A nanobody against a cupin domain protein

The target is a cupin domain protein from Pseudomonadota: MRRIVTGHDRGKSVVMIDSPPSRSIGEDVGGLYEIWNTDGDPINSSDSSDKADIDIVLSPAKNGTKFRYFKINPTPDGVPPEILENLAAEAFKKIGAEHERVDTTKHPTMHKTKTIDYIILLEGDVTLLLDEDEVVLQPFDVVVQRGTNHAWINNGSEPALFIAVLIDANINE

The starting nanobody, numbered sequentially along its chain, is: DVQLVESGGGLVQPGGSLRLSCAASESIARFNLLAWYRQGPGEQRELVAVIYVDGIAIYADSVKGRFTISRDNAKNMVYLLMSNLRPEDTAVYYCNRINYKPWGQGTQVTVSS

Predicted structure:
Amino acid sequence: MRRIVTGHDRGKSVVMIDSPPSRSIGEDVGGLYEIWNTDGDPINSSDSSDKADIDIVLSPAKNGTKFRYFKINPTPDGVPPEILENLAAEAFKKIGAEHERVDTTKHPTMHKTKTIDYIILLEGDVTLLLDEDEVVLQPFDVVVQRGTNHAWINNGSEPALFIAVLIDANINE
Amino acid sequence: DVQLVESGGGLVQPGGSLRLSCAASESIARFNLLAWYRQGPGEQRELVAVIYVDGIAIYADSVKGRFTISRDNAKNMVYLLMSNLRPEDTAVYYCNRINYKPWGQGTQVTVSS
Repeated sequence: MRRIVTGHDRGKSVVMIDSPPSRSIGEDVGGLYEIWNTDGDPINSSDSSDKADIDIVLSPAKNGTKFRYFKINPTPDGVPPEILENLAAEAFKKIGAEHERVDTTKHPTMHKTKTIDYIILLEGDVTLLLDEDEVVLQPFDVVVQRGTNHAWINNGSEPALFIAVLIDANINE
Repeated sequence: DVQLVESGGGLVQPGGSLRLSCAASESIARFNLLAWYRQGPGEQRELVAVIYVDGIAIYADSVKGRFTISRDNAKNMVYLLMSNLRPEDTAVYYCNRINYKPWGQGTQVTVSS
């Protein structure tokens, strides 16, 4: 994973950052790999700080965005349901998202955010699980997640890889 | 690849205690999750305890309150302290990472009068 962030130096276009993701968390269950964050409305381009170089939380700041890769590992074999539930609860707590697990009846990782998400599956065999539907995805399928309760189910034997932009939003159900 | 070698099993009376050890060939500080599994006679291997690098531990209901998982990142060791052992705890115990295919030989725990 490589990120290129451009900017201005004395009115000329330059590369500001050429590096791996600024931070990552949860690699043992797949992980979040942070590319870029914005805050403010409007976004001020003269602020050249790397706002993705902060402790990782799932959802963007108010009026903000988060741009990241994320991975979903296959469901581990031989793990009792109560451990799967507690692992999911702890994983979401570690990314500031414990309150975003609203209804986990169908799956321990069911969650929703107050965001519009642009999501692309890059690698893997994944089912998008919703409250009333499920959708089998193929690589390069795109999902617009509109603050809906969902889980990503990896049906394969290898980590699934996504790229996503999360956009803070007012969600009315 | 890290190698994980289990030890400390044996024969114990019901109500007794054992401490299992797991020695890693490399630094375990880089592994967020490490776990103990067990496999009883004729059963599938099942996770019984897991520990985060920061020391948070999660247990199966069948062992909660009796077993304690711990890790010593400086010594590259993972431990399972088993107390108040019952005959149903009889199994081969394995230490591993979650979703990691290679398994060690395990260590046998037998709880019998």

All structures and outcomes here are computed, with binding predicted from a modelled interface rather than measured.

The first trial is Tyr52Phe in the binder's CDR2, where the tyrosine lies against the target's helical residues Leu87, Glu90 and Lys94. Computed binding is essentially unchanged, so the starting design remains the running best. Phenylalanine keeps all three contacts, which suggests that the ring does the work and the hydroxyl adds little.

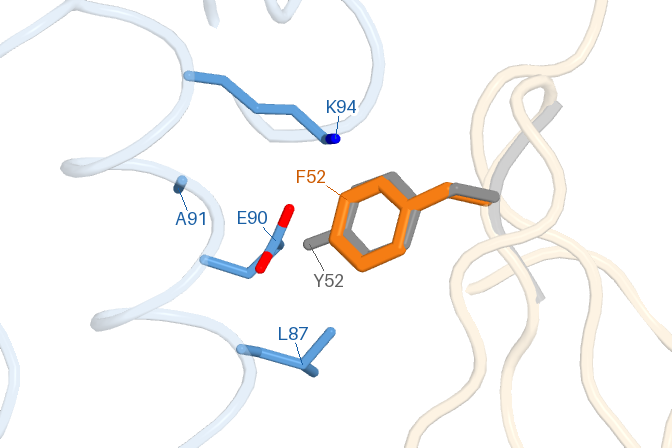
Tyr52Phe beside target Leu87, Glu90, Ala91 and Lys94, with the old side chain gray, the new one orange and target residues blue. Throughout, dashed lines are the polar contacts of just the one model drawn; the text goes by what most predictions agree on, which may be fewer bonds.

Trial 2 is Asp54Gly + Ile56Thr, also in CDR2. Asp54 forms a salt bridge with target Lys94, and Ile56 rests on Glu90. Computed binding drops sharply, and the nanobody cannot be placed reliably. Losing the charge pair or making position 56 polar could each be responsible.

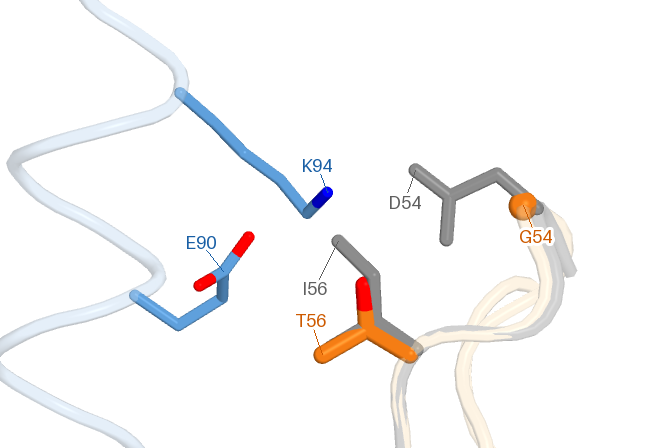
Asp54Gly + Ile56Thr laid onto the earlier pose, with target Glu90 and Lys94.

Trial 3, Leu33Tyr, changes a CDR1 leucine that touches the target's Asp28, in a loop, and Leu87. The mutation is computed to be highly unfavorable and leaves the binding mode uncertain. The space between loop and helix is probably too tight for a long, rigid ring.

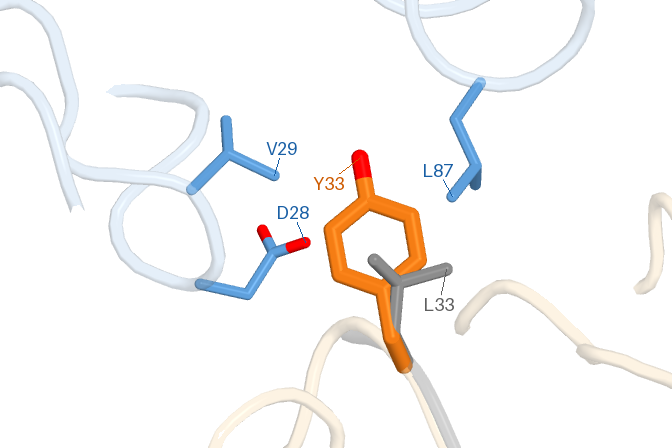
Leu33Tyr laid onto the earlier pose, with target Asp28, Val29 and Leu87.

In trial 4, Tyr52Phe + Tyr59Arg pairs the earlier ring change with a mutation at a CDR2 residue that only grazes target Ile83. Computed binding holds about level, and neither is kept. Phe52 again makes the tyrosine's contacts, while Arg59 stays at the fringe, where a charge seems to be tolerated.

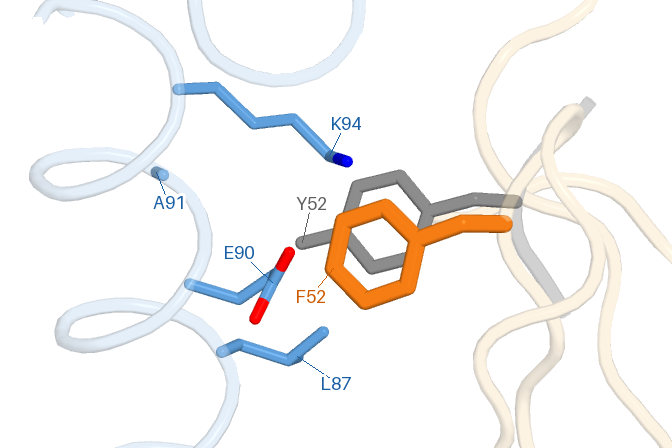
Tyr52Phe with target Leu87, Glu90, Ala91 and Lys94.

Trial 5, Tyr52His + Asp54Trp, replaces both the ring on the target helix and the aspartate paired with Lys94. Computed binding goes far down, with no dependable arrangement of the two proteins. Histidine offers Leu87 a smaller, more polar surface, and tryptophan cannot make the salt bridge; either may contribute.

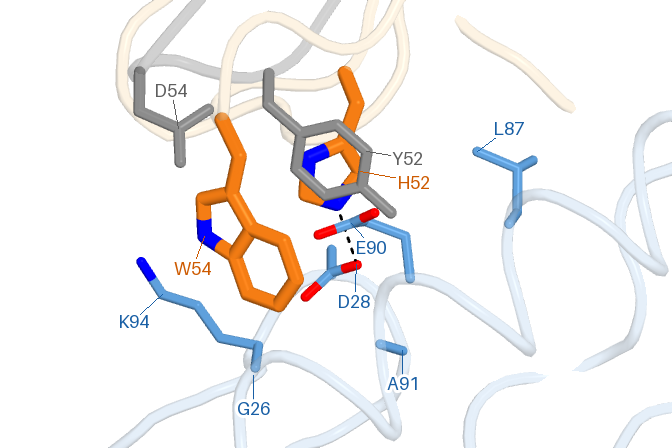
Tyr52His + Asp54Trp with target Gly26, Asp28, Leu87, Glu90, Ala91 and Lys94.

Trial 6 is Tyr52Phe + Ile56Val, again altering the ring and shortening the side chain that rests on target Glu90. Computed binding goes up, and this becomes the running best. Both positions keep their partners, the binder's Val50 now reaches Leu87, and its Asp54 comes close to the like-charged Glu90. Since Tyr52Phe alone was neutral, the valine probably makes the difference, at least alongside Phe52, perhaps by letting CDR2 sit more snugly on the helix.

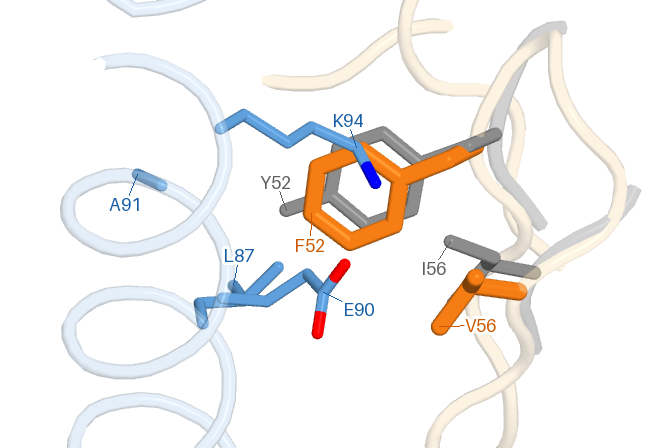
Tyr52Phe + Ile56Val with target Leu87, Glu90, Ala91 and Lys94.

From this new base, trial 7 makes Val50Thr + Ile58Arg in CDR2. Val50 touches target Leu87, and Ile58 lies across Ile83, Asn86 and Leu87. The pair is computed to be very unfavorable, and no convincing complex emerges. A hydroxyl and a charge on this largely hydrophobic face would both be costly to bury, though their effects cannot be separated.

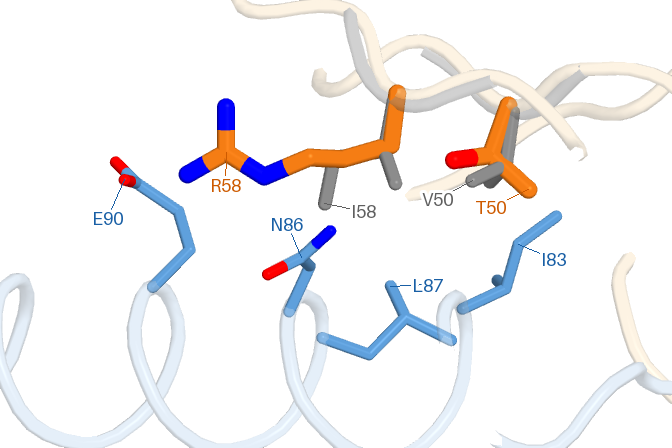
Val50Thr + Ile58Arg laid onto the earlier pose, with target Ile83, Asn86, Leu87 and Glu90.

Trial 8 is Phe31Tyr + Asn99Arg. Phe31, in CDR1, just brushes target Asp28, while Asn99, in CDR3, hydrogen bonds to the backbone of Pro74 and touches Pro76. Computed binding falls steeply. Tyr31 remains marginal, and Arg99 lies along Asn73, Pro74 and Pro76, hydrogen bonding to the backbone of Ser157 instead. The contacts do not readily explain so large a loss.

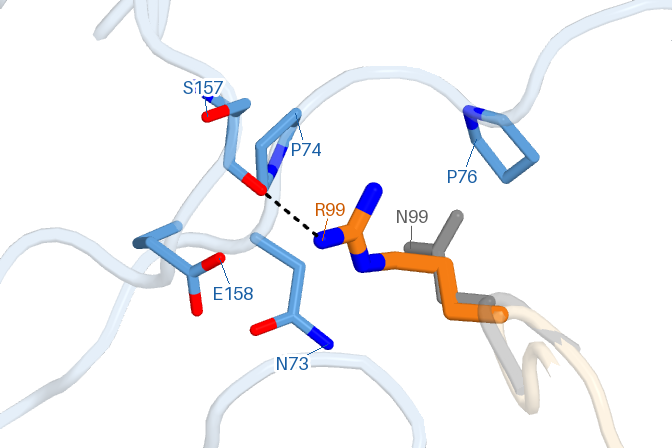
Asn99Arg with target Asn73, Pro74, Pro76, Ser157 and Glu158.

Trial 9, Tyr59Gly + Arg97Pro, changes two peripheral residues, with Tyr59 skimming target Ile83 and Arg97, in CDR3, skimming Asp28. Computed binding goes down. Gly59 stays marginal and Pro97 makes no lasting contact. The binder's Ala60 gains Ile83, but Ile58 loses it, and Asn99 lets go of Pro74 and Pro76. Glycine loosens a backbone and proline constrains it, so the mutations may act by displacing their neighbors.

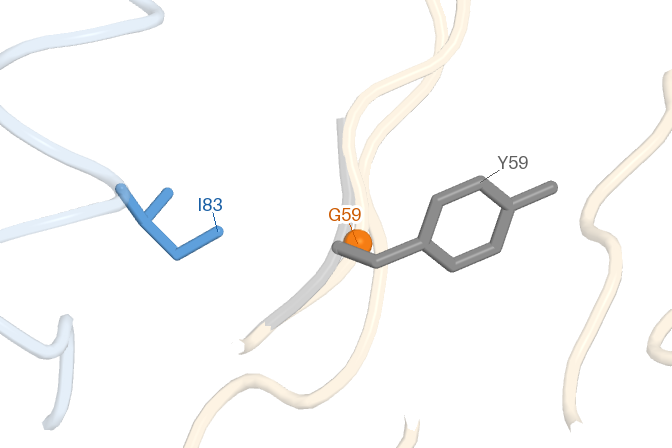
Tyr59Gly with target Ile83.

In trial 10, Val56Arg + Tyr59Arg replaces the valine on target Glu90 and the tyrosine near Ile83. This is computed to be strongly unfavorable, leaving the placement unresolved. Arg59 was tolerated earlier, so Arg56 is the likelier cause. Although it could in principle pair with Glu90, it is long for this site and brings a positive charge near Lys94.

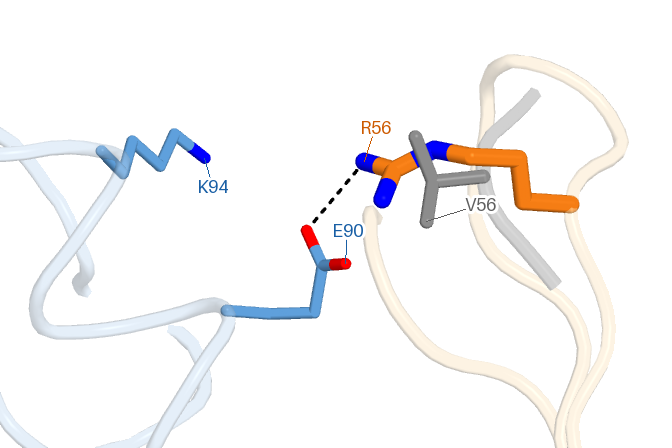
Val56Arg with target Glu90 and Lys94.

Trial 11 is Arg30Gly, at a CDR1 residue with no persistent target contact. Computed binding hardly moves, and the running best stands. Glycine makes no steady contact either, consistent with a position outside the interface.

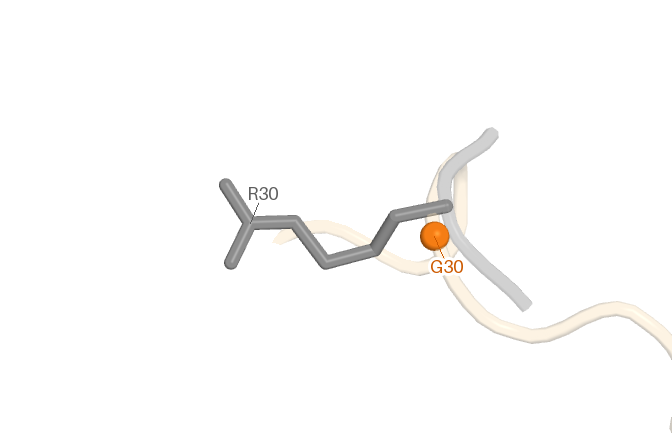
Arg30Gly, with no target residue close enough to be drawn.

Trial 12 makes Phe31His + Leu33Tyr. Phe31 lightly touches target Asp28; in the running best, Leu33 contacts Asp28 and Leu87 and hydrogen bonds to Asp28 through its backbone. Computed binding is much weaker, and the nanobody finds no well-defined position. Leu33Tyr did the same alone, so it could account for the result, leaving the histidine's effect unknown.

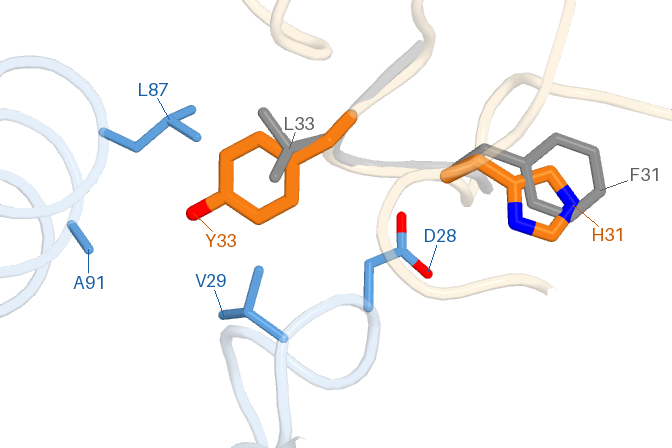
Phe31His + Leu33Tyr with target Asp28, Val29, Leu87 and Ala91.

Trial 13 is Asp54Gly + Val56Leu. Asp54 pairs with target Lys94 while sitting near Glu90, on which Val56 rests. There is a large fall in computed binding, and the modelled complex is unreliable. Relieving the repulsion from Glu90 apparently does not compensate for losing the salt bridge, changing the shape at 56, or both. Every variant lacking Asp54 has fared badly so far, though always with a second mutation.

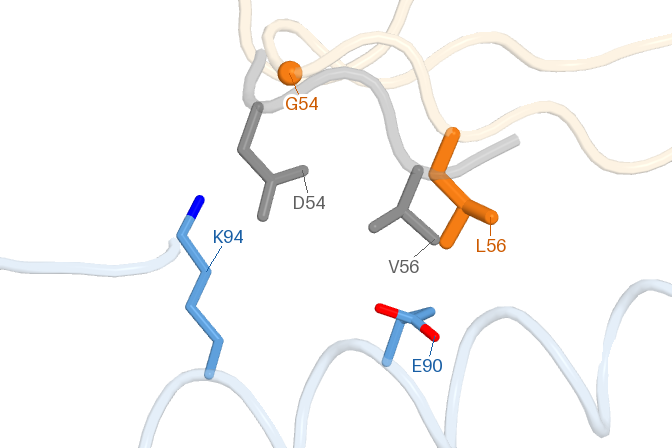
Asp54Gly + Val56Leu with target Glu90 and Lys94.

Trial 14, Asn32Val + Asn99Glu, changes a CDR1 residue whose backbone hydrogen bonds to target Asp28 and the CDR3 residue that holds Pro74 and Pro76. The combination is computed to be markedly unfavorable, and the nanobody shifts. Val32 keeps the backbone bond and touches Val29, Leu87 and Glu90, while Glu99 hydrogen bonds to Asn73 and touches Pro76 and Leu87. Other contacts form too, but Leu33 loses its bond to Asp28, and the binder's framework Leu47 loses both its backbone bond to Gly78 and its contact with Val79. The new contacts seem a poor exchange for those anchors.

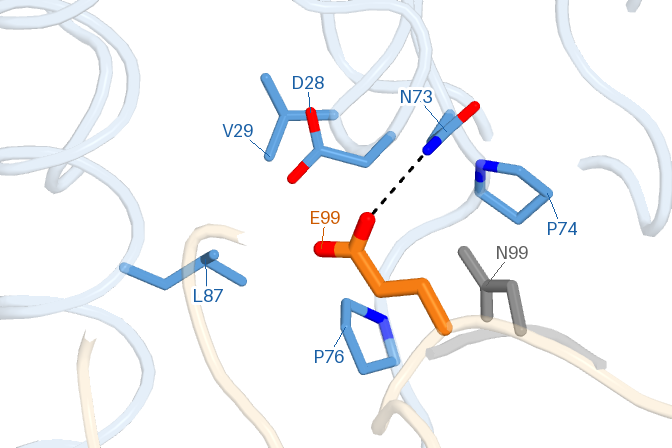
Asn99Glu with target Asp28, Val29, Asn73, Pro74, Pro76 and Leu87.

Trial 15 is Ile98Asn, at the CDR3 isoleucine lying against target Pro76. This single mutation sends computed binding sharply down, and no trustworthy docking remains. A small polar amide is probably poor cover for the nonpolar proline ring.

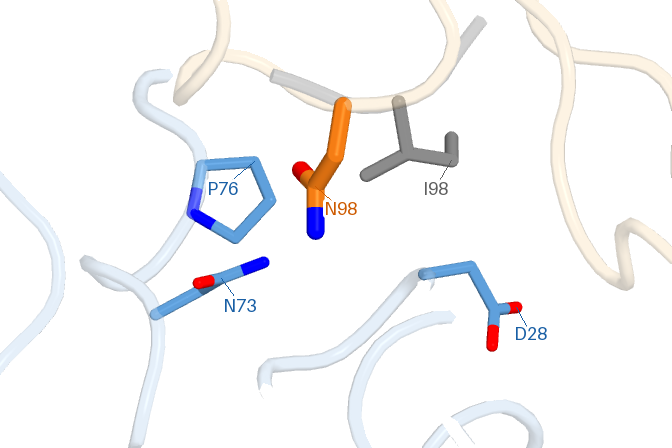
Ile98Asn with target Asp28, Asn73 and Pro76.

Trial 16, Phe52Tyr + Val56Thr, restores the hydroxyl to the ring on target Leu87, Glu90 and Lys94, and adds one to the side chain on Glu90. Computed binding goes down a long way. Tyr52 keeps its partners, but Thr56 scarcely reaches Glu90. In CDR1, Asn32 and Leu33 lose their backbone bonds to Asp28, though Asn32 forms another hydrogen bond to it, and Leu33 leaves Leu87. Tyrosine and phenylalanine were interchangeable earlier, which points to the threonine. It is nearly the shape of valine, so polarity is the likely problem.

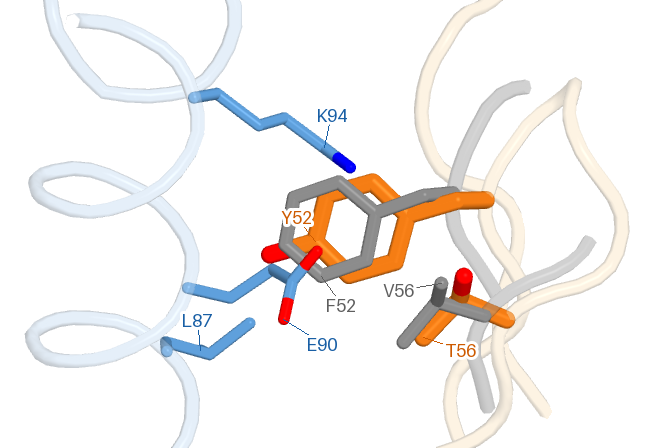
Phe52Tyr + Val56Thr with target Leu87, Glu90 and Lys94.

Trial 17, Ile98Tyr, returns to the isoleucine on target Pro76. It is computed to be favorable and becomes the running best. Tyr98 keeps Pro76 and extends to Val79 and Leu87, while Asn32 loses its backbone bond to Asp28 and Asn99 its bond to Pro74. Covering more nonpolar surface between the target's loop and helix appears to outweigh those hydrogen bonds.

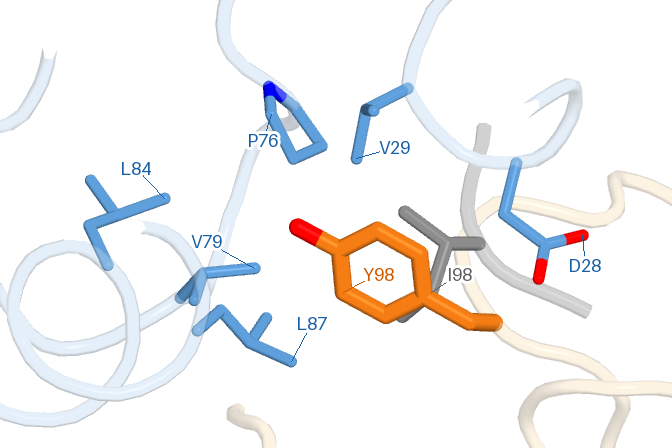
Ile98Tyr with target Asp28, Val29, Pro76, Val79, Leu84 and Leu87.

The best design overall carries Tyr52Phe + Ile56Val + Ile98Tyr, with a confidently modelled interface and computed binding far above that of the start: DVQLVESGGGLVQPGGSLRLSCAASESIARFNLLAWYRQGPGEQRELVAVIFVDGVAIYADSVKGRFTISRDNAKNMVYLLMSNLRPEDTAVYYCNRYNYKPWGQGTQVTVSS

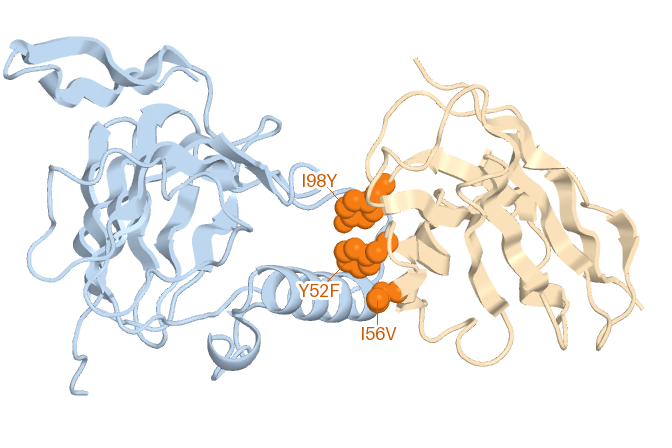
The whole final complex, with the target pale blue, the binder pale orange and the side chains that differ from the start as orange spheres.

For this target, the predictions favor a hydrophobic surface centered on its Leu87, supplied by the binder's Leu33, Val50, Phe52, Ile58 and Tyr98. Position 98 does best with an aromatic ring spanning target Pro76, Val79 and Leu87, position 52 accepts phenylalanine or tyrosine, and position 56 prefers a compact nonpolar valine against Glu90. Around this core, the favored design retains Asp54 paired with target Lys94, Asn99 on Pro76, and backbone hydrogen bonds from binder Leu33, Leu47 and Asp61 to Asp28, Gly78 and Glu82, respectively.

The predictions argue against tyrosine at binder position 33, asparagine at 98, and threonine or arginine at 56. On the weaker evidence of paired mutations, they also discourage polar residues at 50 and 58, replacing Asp54 or Asn99, and putting glycine at 59 together with proline at 97. Glycine at 30 and arginine at 59 appear tolerated but bring no computed gain.